The starting design is a 70-residue minibinder that lays two helices against a helical face of its target, a bacterial winged helix-turn-helix transcriptional regulator.

Target sequence: MNGALRELKELRLLEALEEAPEARQVDLARRLGVAVGTVNWLLKRLASKGFIKVKRIGRWRWRYILTPQGMREKARLSMAYVRNSMALYREVRKEAQRLLEDVKLKGYSEILLCGEPGNDLIDVCRLTCLEQGVRPVTGDGEGKLPVLEVRGLQLCLKWPEIASN

Starting binder: SDSKKERIRQRIKQLEHLISLAIILLKVAKDEAKNGSSDEEIKKEIKELAKIIAAEASRTFDKIEKQLNQ

Modelled complex:
Amino acid sequence: MNGALRELKELRLLEALEEAPEARQVDLARRLGVAVGTVNWLLKRLASKGFIKVKRIGRWRWRYILTPQGMREKARLSMAYVRNSMALYREVRKEAQRLLEDVKLKGYSEILLCGEPGNDLIDVCRLTCLEQGVRPVTGDGEGKLPVLEVRGLQLCLKWPEIASN
Amino acid sequence: SDSKKERIRQRIKQLEHLISLAIILLKVAKDEAKNGSSDEEIKKEIKELAKIIAAEASRTFDKIEKQLNQ
Repeated sequence: MNGALRELKELRLLEALEEAPEARQVDLARRLGVAVGTVNWLLKRLASKGFIKVKRIGRWRWRYILTPQGMREKARLSMAYVRNSMALYREVRKEAQRLLEDVKLKGYSEILLCGEPGNDLIDVCRLTCLEQGVRPVTGDGEGKLPVLEVRGLQLCLKWPEIASN
Repeated sequence: SDSKKERIRQRIKQLEHLISLAIILLKVAKDEAKNGSSDEEIKKEIKELAKIIAAEASRTFDKIEKQLNQ
């Protein structure tokens, strides 16, 4: 797990524990979209760094208490998330502008825009397309139009195998 | 036209995103006040980030206003 992704999961975990200190690991895993083993690993990591204290309250039941250091880490991670989100949006927009210039230079006025459902960066790309005068389309047109795909945090431009017109 | 409407709609989504970031900063500020913290680094960073968000929101509102007046 890369450092940026790990920090986001740690932030989400600290948020979840603040809301529900006795949450079961399986419910935390569901909330975070990760395996239960990953949650267990993250909890051990947070405990080893002094960000949480773990108190046994039953045979397989635990209470997770944010320490003062953990509260400060949550604040730092939250502010880092805000800063990184704004930087990411700026960089994605800049890259989309660059790719769309190439699309226009090759004579296209439309582009197929796709990506993972719920990825907000698709909206960033859509706005950039509209500002650049390249019409974003979805669905049909594969093979005739260039494709701008949003994959996680990256943009991929794919050219059609058969040039339009 | 449909292109103008779609640009405005996408800029509103941009504002919604900025608002979600501002809410995160509010939660940090609330947690600092609740804990009685005097951490000047956290206070300074909240203020800096709030200024950046406000500036970006202002620019986005200006673009929406321009498009509505066309």

All structures here are computed, and so is every binding verdict drawn from them; nothing is measured.

The binder's first helix brings Leu21, Ile24, Leu25 and Val28, and its second Ile42, Leu49, Ile52 and Ile53, to a largely nonpolar strip around target Met79, Val82 and Met86. Near its beginning, the first helix also reaches target Leu127 and Leu130. Each candidate makes swaps in the template, meaning the best binder so far.

Binder Lys27 has no steady target contact, and Glu32 only grazes target Ala75. Does K27Y/E32R improve binding over the template?

Prediction: No, binding declines. Tyr27 finds no partner, while Arg32 lies against target Arg72. Repulsion between the arginines is a plausible cause, though neither swap is tested alone.

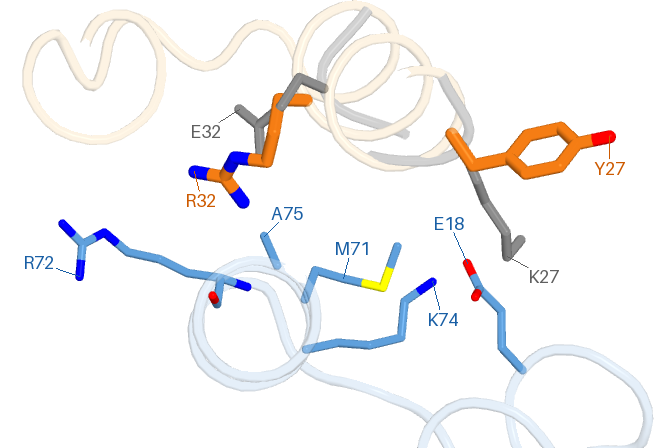
E32R and K27Y near target Arg72 and Ala75, with old side chains gray, new ones orange and target residues blue. Dashes in these pictures mark polar contacts in a single prediction; some don't hold up in repeat predictions, and the text doesn't count them.

In R7V/I24F/D39A/E45V, the outgoing Arg7 touches target Leu130, Ile24 meets target Ser78, Tyr81 and Val82, and loop residue Asp39 brushes target Arg72. Glu45 contacts target Met79 and pairs with Arg83. This candidate binds better than the template: agree or disagree?

Prediction: Disagree; it binds far worse. Val7 and Phe24 keep the same neighbors, but Val45 cannot form the salt bridge, and binder His17 loses its hydrogen bond to target Ser85. Both losses may contribute.

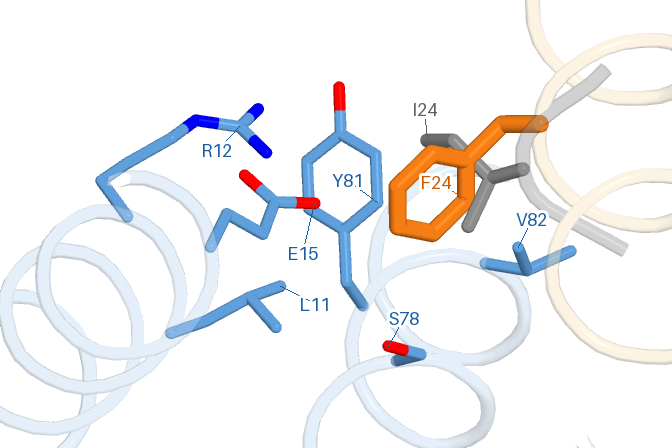
I24F beside target Ser78, Tyr81 and Val82.

Binder Gln10 rests on target Arg126 and Leu127, and Glu48 pairs with target Arg83. Is there any binding penalty from Q10K/I24L/E32D/E48F, which also alters the residues facing target Tyr81 and Ala75?

Prediction: Yes, a large one. The binder cannot be placed reliably, so contacts offer no explanation.

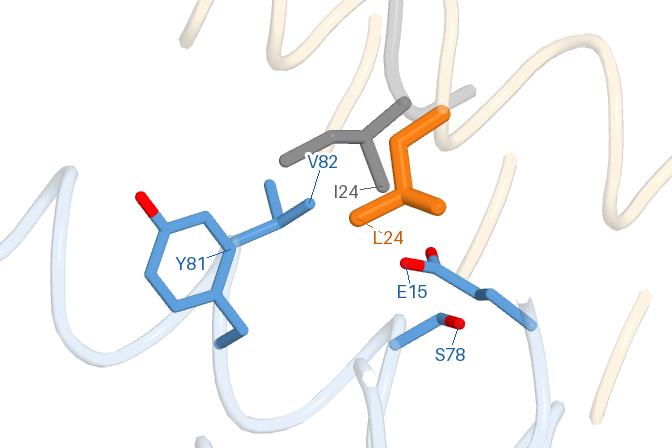
I24L with target Ser78, Tyr81 and Val82.

Binder Arg11 touches target Leu127 and bridges to Glu131, but sits near the target's positive Arg93. Ile42 leans on target Met79. Can R11Q/I42V out-bind the template?

Prediction: No, it ties, and the template stays. Gln11 and Val42 keep the nonpolar contacts. Losing a salt bridge may be offset by shedding a repulsion.

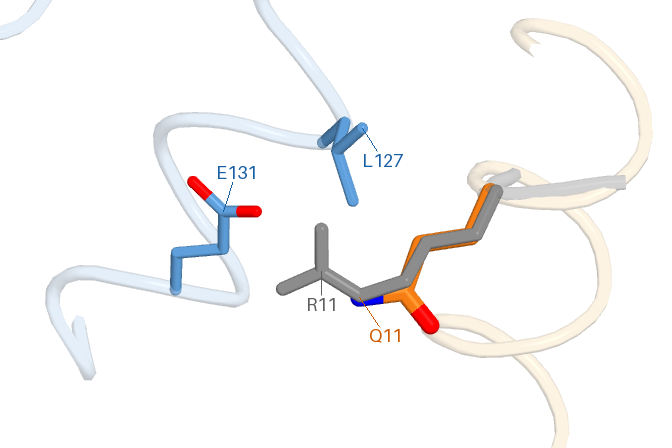
R11Q next to target Leu127 and Glu131.

Binder Asp31 pairs with target Lys74, close to the target's like-charged Glu18. Asp39 skims target Arg72, while Ile42 and, faintly, Ile46 meet target Met79. Would D31H/D39W/I42L/I46L bind more weakly than the template, or more strongly?

Prediction: Much more weakly, most likely. His31 trades the salt bridge for contact with target Met71, Trp39 finds no steady partner, and both leucines touch target Met79. The binder shifts and loses its His17 hydrogen bond, suggesting a broader misfit.

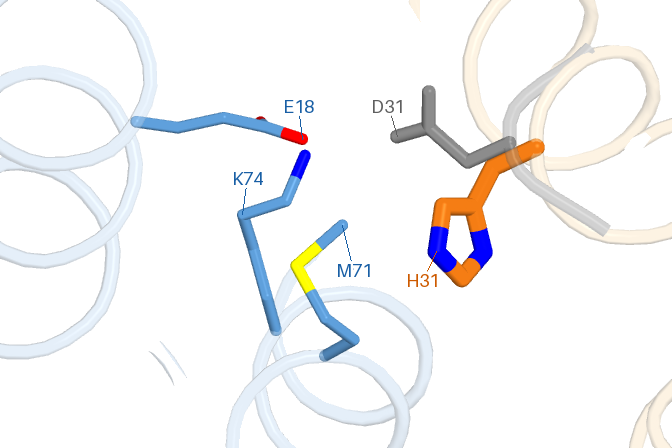
D31H among target Glu18, Met71 and Lys74.

Binder Gln14 grazes target Leu127, Val28 sits against target Ala75 and Met79, Glu48 bridges to target Arg83, and Ile52 covers target Met86. Does Q14R/V28P/E48R/I52L raise, lower or preserve binding?

Prediction: It lowers it sharply, leaving no dependable binding arrangement. Proline may disrupt the first helix, and Arg48 may repel target Arg83, but both ideas rest on chemistry alone.

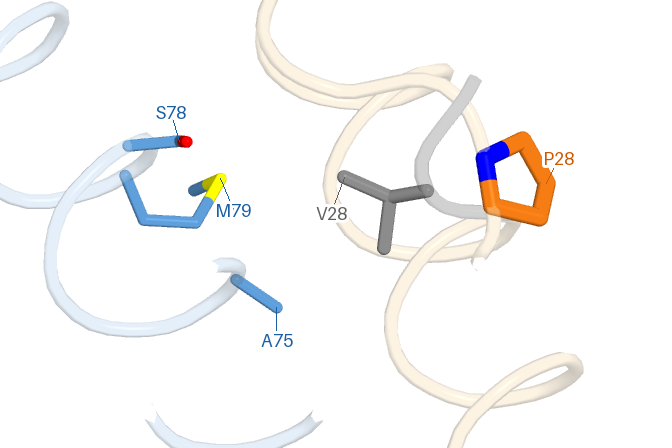
V28P facing target Ala75, Ser78 and Met79.

On the binder's second helix, Leu49 nestles among target Met79, Val82 and Arg83, beside the salt bridge made by binder Glu48. Does E48K/L49D improve on the template's binding?

Prediction: No, binding declines steeply. Lys48 has no steady partner, and the His17 hydrogen bond disappears. Asp49 pairs with target Arg83, but that probably cannot repay the cost of putting a charge where leucine covered nonpolar surface.

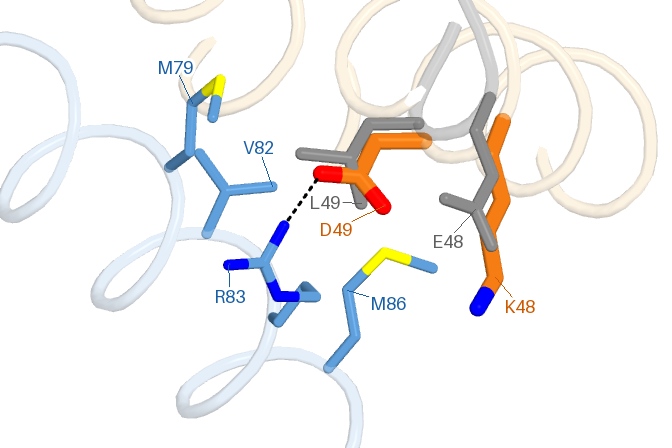
L49D and E48K by target Met79, Val82 and Arg83.

E48D/L49F replaces the same salt-bridging glutamate and nestled leucine with a shorter acid and an aromatic ring. It makes a better binder: agree or disagree?

Prediction: Disagree; it binds worse. Phe49 keeps leucine's partners and adds target Met86, but Asp48 no longer reaches target Arg83, and binder Ile42 leaves target Met79. The lost bridge or the ring's bulk could be responsible.

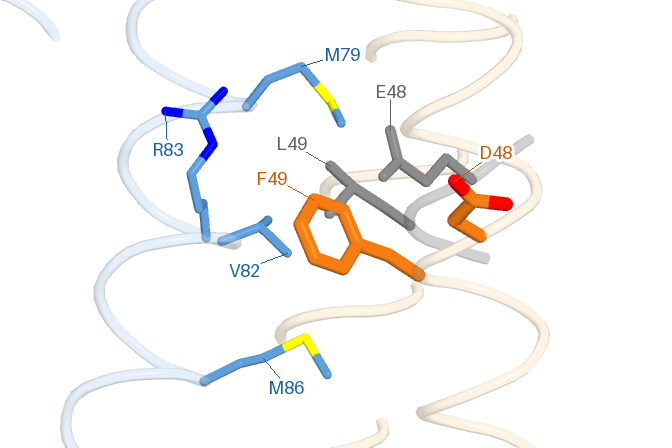
L49F and E48D with target Met79, Val82, Arg83 and Met86.

Binder Glu6 and Arg7 both touch target Leu130. Does any penalty come with E6Y/R7D/E32I/L49I, which also replaces Glu32, near target Ala75, and Leu49 on the central strip?

Prediction: Yes, a heavy one. Tyr6 gains a hydrogen bond to target Arg126, but binder Lys13 loses its salt bridge to target Asp123. Binder Ile49, Ile42 and Glu45 all lack the earlier contact with target Met79, so the second helix may be seated less well.

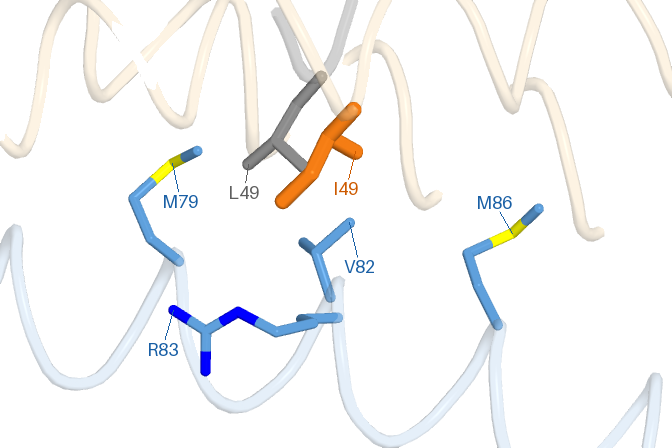
L49I opposite target Met79, Val82 and Arg83.

Binder Leu21 lies against target Val82, Ser85 and Met86, and Gln10 against target Arg126 and Leu127. Lys34 and Ala54 make no lasting contact. Can Q10A/L21Q/K34R/A54G out-bind the template?

Prediction: No, it falls far short. Gln21 retains only target Val82, Ala10 only target Leu127, and the His17 hydrogen bond goes. A polar amide likely suits this greasy center poorly, and glycine may loosen the second helix.

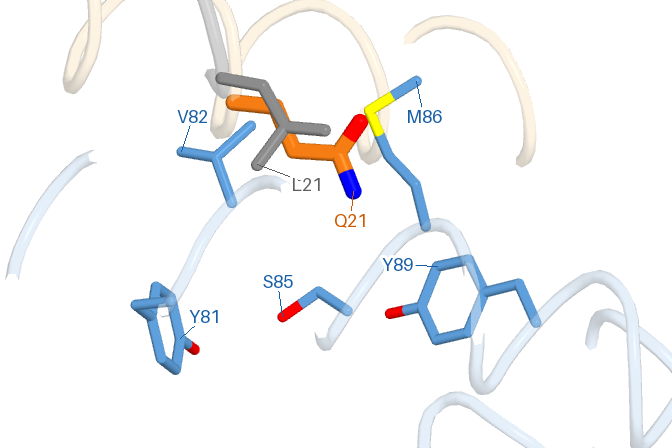
L21Q amid target Val82, Ser85 and Met86.

Binder Ile53 shares target Met86 with the centrally placed Leu21. Would L21V/I53Y bind more weakly or more strongly?

Prediction: Far more weakly, most likely. No trustworthy placement emerges, so it is only a guess that shrinking one side chain and enlarging the other spoils the fit.

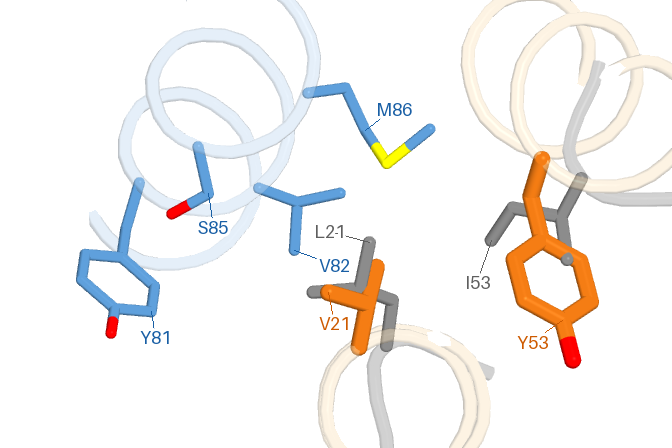
L21V and I53Y around target Val82 and Met86.

Binder His17 hydrogen-bonds to target Ser85 and touches Tyr89. Binder Ile24 and Leu49 both meet target Val82, and Glu45 pairs with target Arg83. Does H17V/I24Y/E45V/L49D raise, lower or preserve binding?

Prediction: It lowers it greatly. The complex is too uncertain for contacts to be read, though E45V and L49D each also appear in an earlier steep decline.

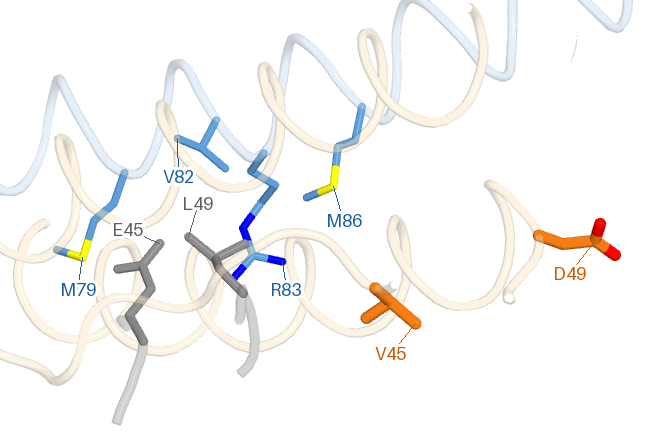
L49D and E45V, overlaid on the template's pose, near target Met79, Val82 and Arg83.

Q10A/H17W replaces the glutamine beside target Arg126 and Leu127 and the histidine bonded to target Ser85. Is binding improved over the template?

Prediction: Yes, binding improves, and this candidate becomes the template. Trp17 spreads across target Ser85, Met86 and Tyr89, Ala10 keeps target Leu127, and binder Gln14 gains a hydrogen bond to target Tyr89. Binder Arg11 and Lys63 also no longer sit close to target Arg93. The broad indole ring plausibly outweighs histidine's hydrogen bond, although its effect is not separated from that of Ala10.

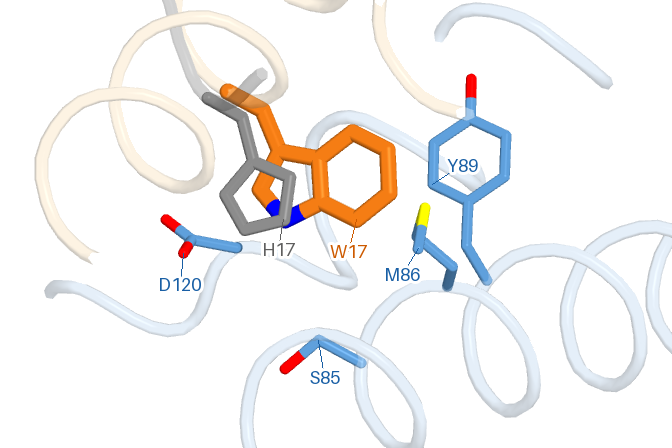
H17W alongside target Ser85, Met86 and Tyr89.

In this template, Leu25 touches target Val82 and Ile42 touches target Met79. L25A/I42V binds better: agree or disagree?

Prediction: Disagree; it binds worse. Ala25 meets target Met79 instead, and Val42 loses steady contact. Since I42V was part of an earlier tie, trimming Leu25 is the likelier cause, though the two may act together.

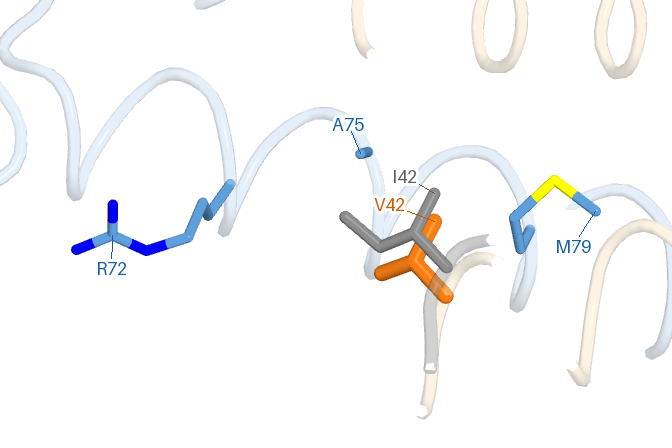
I42V near target Arg72, Ala75 and Met79.

Binder Arg7 rests on target Leu130, Gln14 bonds to target Tyr89 and touches Leu127, Lys34 is unengaged, and Ile42 meets target Met79. Is there any binding penalty from R7L/Q14K/K34R/I42L?

Prediction: None; it brings a bonus, and all four swaps enter the template. Leu7 and Leu42 keep their positions' partners, Lys14 lies along target Tyr89 and Leu127 without the hydrogen bond, and Arg34 forms a salt bridge with target Glu18. Binder Leu25, Val28 and Ile46 close onto target Met79 as Leu49 leaves it. Better nonpolar matching and the new charge pair may both help.

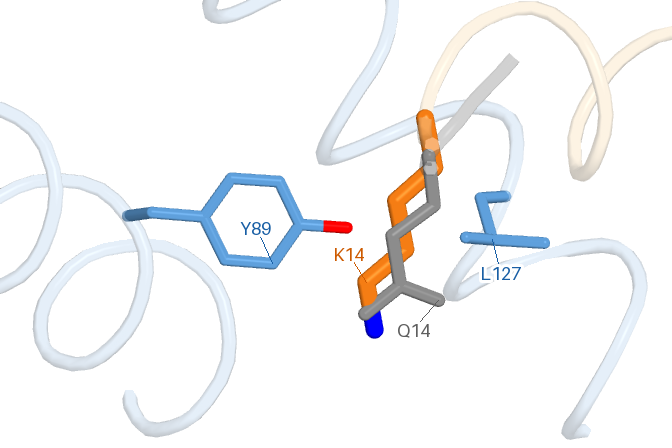
Q14K beside target Tyr89 and Leu127.

Binder Leu21 now contacts target Val82 and Met86. Val28, Glu45 and Ile46 gather around target Met79, with Glu45 also bridging to target Arg83. Can L21Q/V28A/E45I/I46L out-bind the template?

Prediction: No, it falls short. Gln21 hardly reaches the target, Ala28 switches to target Ala75, and Leu46 disengages. Ile45 keeps target Met79, but the salt bridges from binder positions 45 and 34 vanish. Thinner coverage of the strip is a likely contributor.

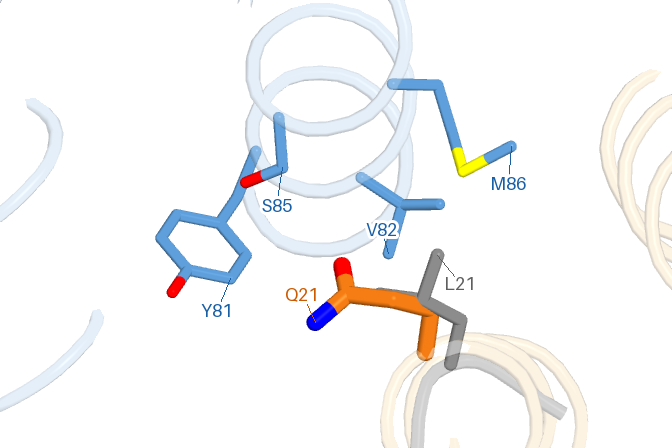
L21Q with target Tyr81, Val82, Ser85 and Met86.

Binder Val28 leans on target Met79, while Glu32 just brushes target Ala75. Would V28A/E32P bind more weakly than the template, or more strongly?

Prediction: More weakly, most likely. Ala28 again meets target Ala75, and Pro32 has no steady partner. The smaller side chain may fill the space less well, and proline may strain the helix.

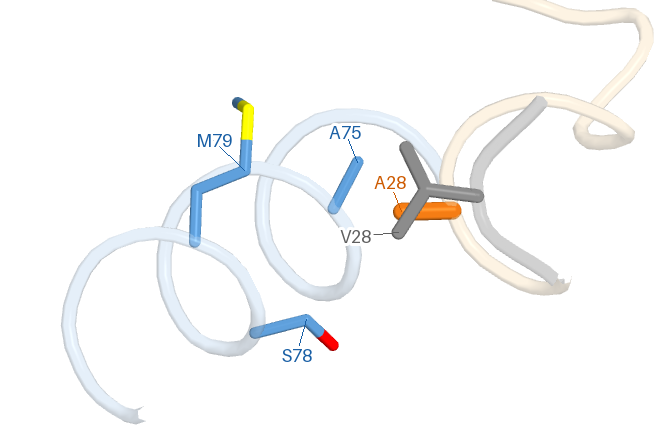
V28A facing target Ala75, Ser78 and Met79.

Binder Asn35 lightly touches target Met71, and Ile52 rests against target Met86. Does N35S/I52E raise, lower or preserve binding?

Prediction: It roughly preserves it, so the template stands. Ser35 makes no steady contact, and Glu52 pairs with target Arg90, perhaps compensating for the lost nonpolar contact and the loss of binder Arg34's salt bridge.

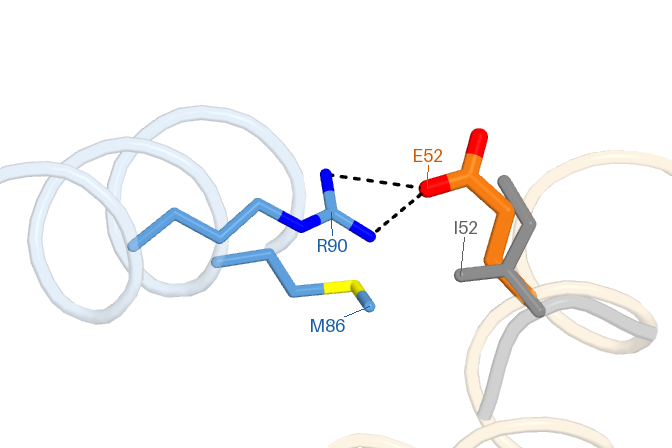
I52E near target Met86 and Arg90.

The best design overall carries R7L/Q10A/Q14K/H17W/K34R/I42L. It is predicted to bind better than the start, with a confidently modelled interface.

Final binder: SDSKKELIRARIKKLEWLISLAIILLKVAKDEARNGSSDEELKKEIKELAKIIAAEASRTFDKIEKQLNQ

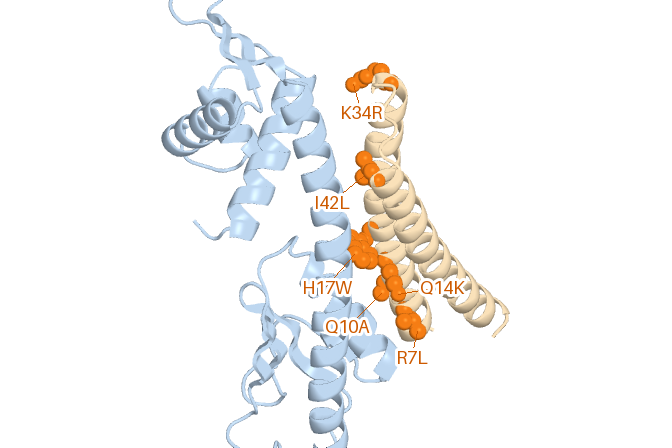
The final complex, with the target pale blue, the binder pale orange and side chains that differ from the start as orange spheres.

The predictions favor a binder that covers target Met79, Val82 and Met86 with well-fitted aliphatic side chains: Leu21, Ile24, Leu25 and Val28 on the first helix, and Leu42, Ile46, Leu49 and Ile53 on the second. They also favor a broad aromatic at binder position 17, reaching target Tyr89, with Leu7, Ala10 and Lys14 over target Leu130 and Leu127. These preferences come from grouped swaps, so individual contributions remain uncertain.

Around that center, the favored design matches charges: binder Lys13 with target Asp123, Asp31 with target Lys74, Arg34 with target Glu18, and Glu45 with target Arg83. Binder position 48 appears best left as glutamate, whereas 11 and 52 seem more tolerant. The predictions argue against polar or charged residues at binder positions 21 and 49, smaller side chains along the strip, proline within the first helix, and positive charges facing target Arg72 or Arg83.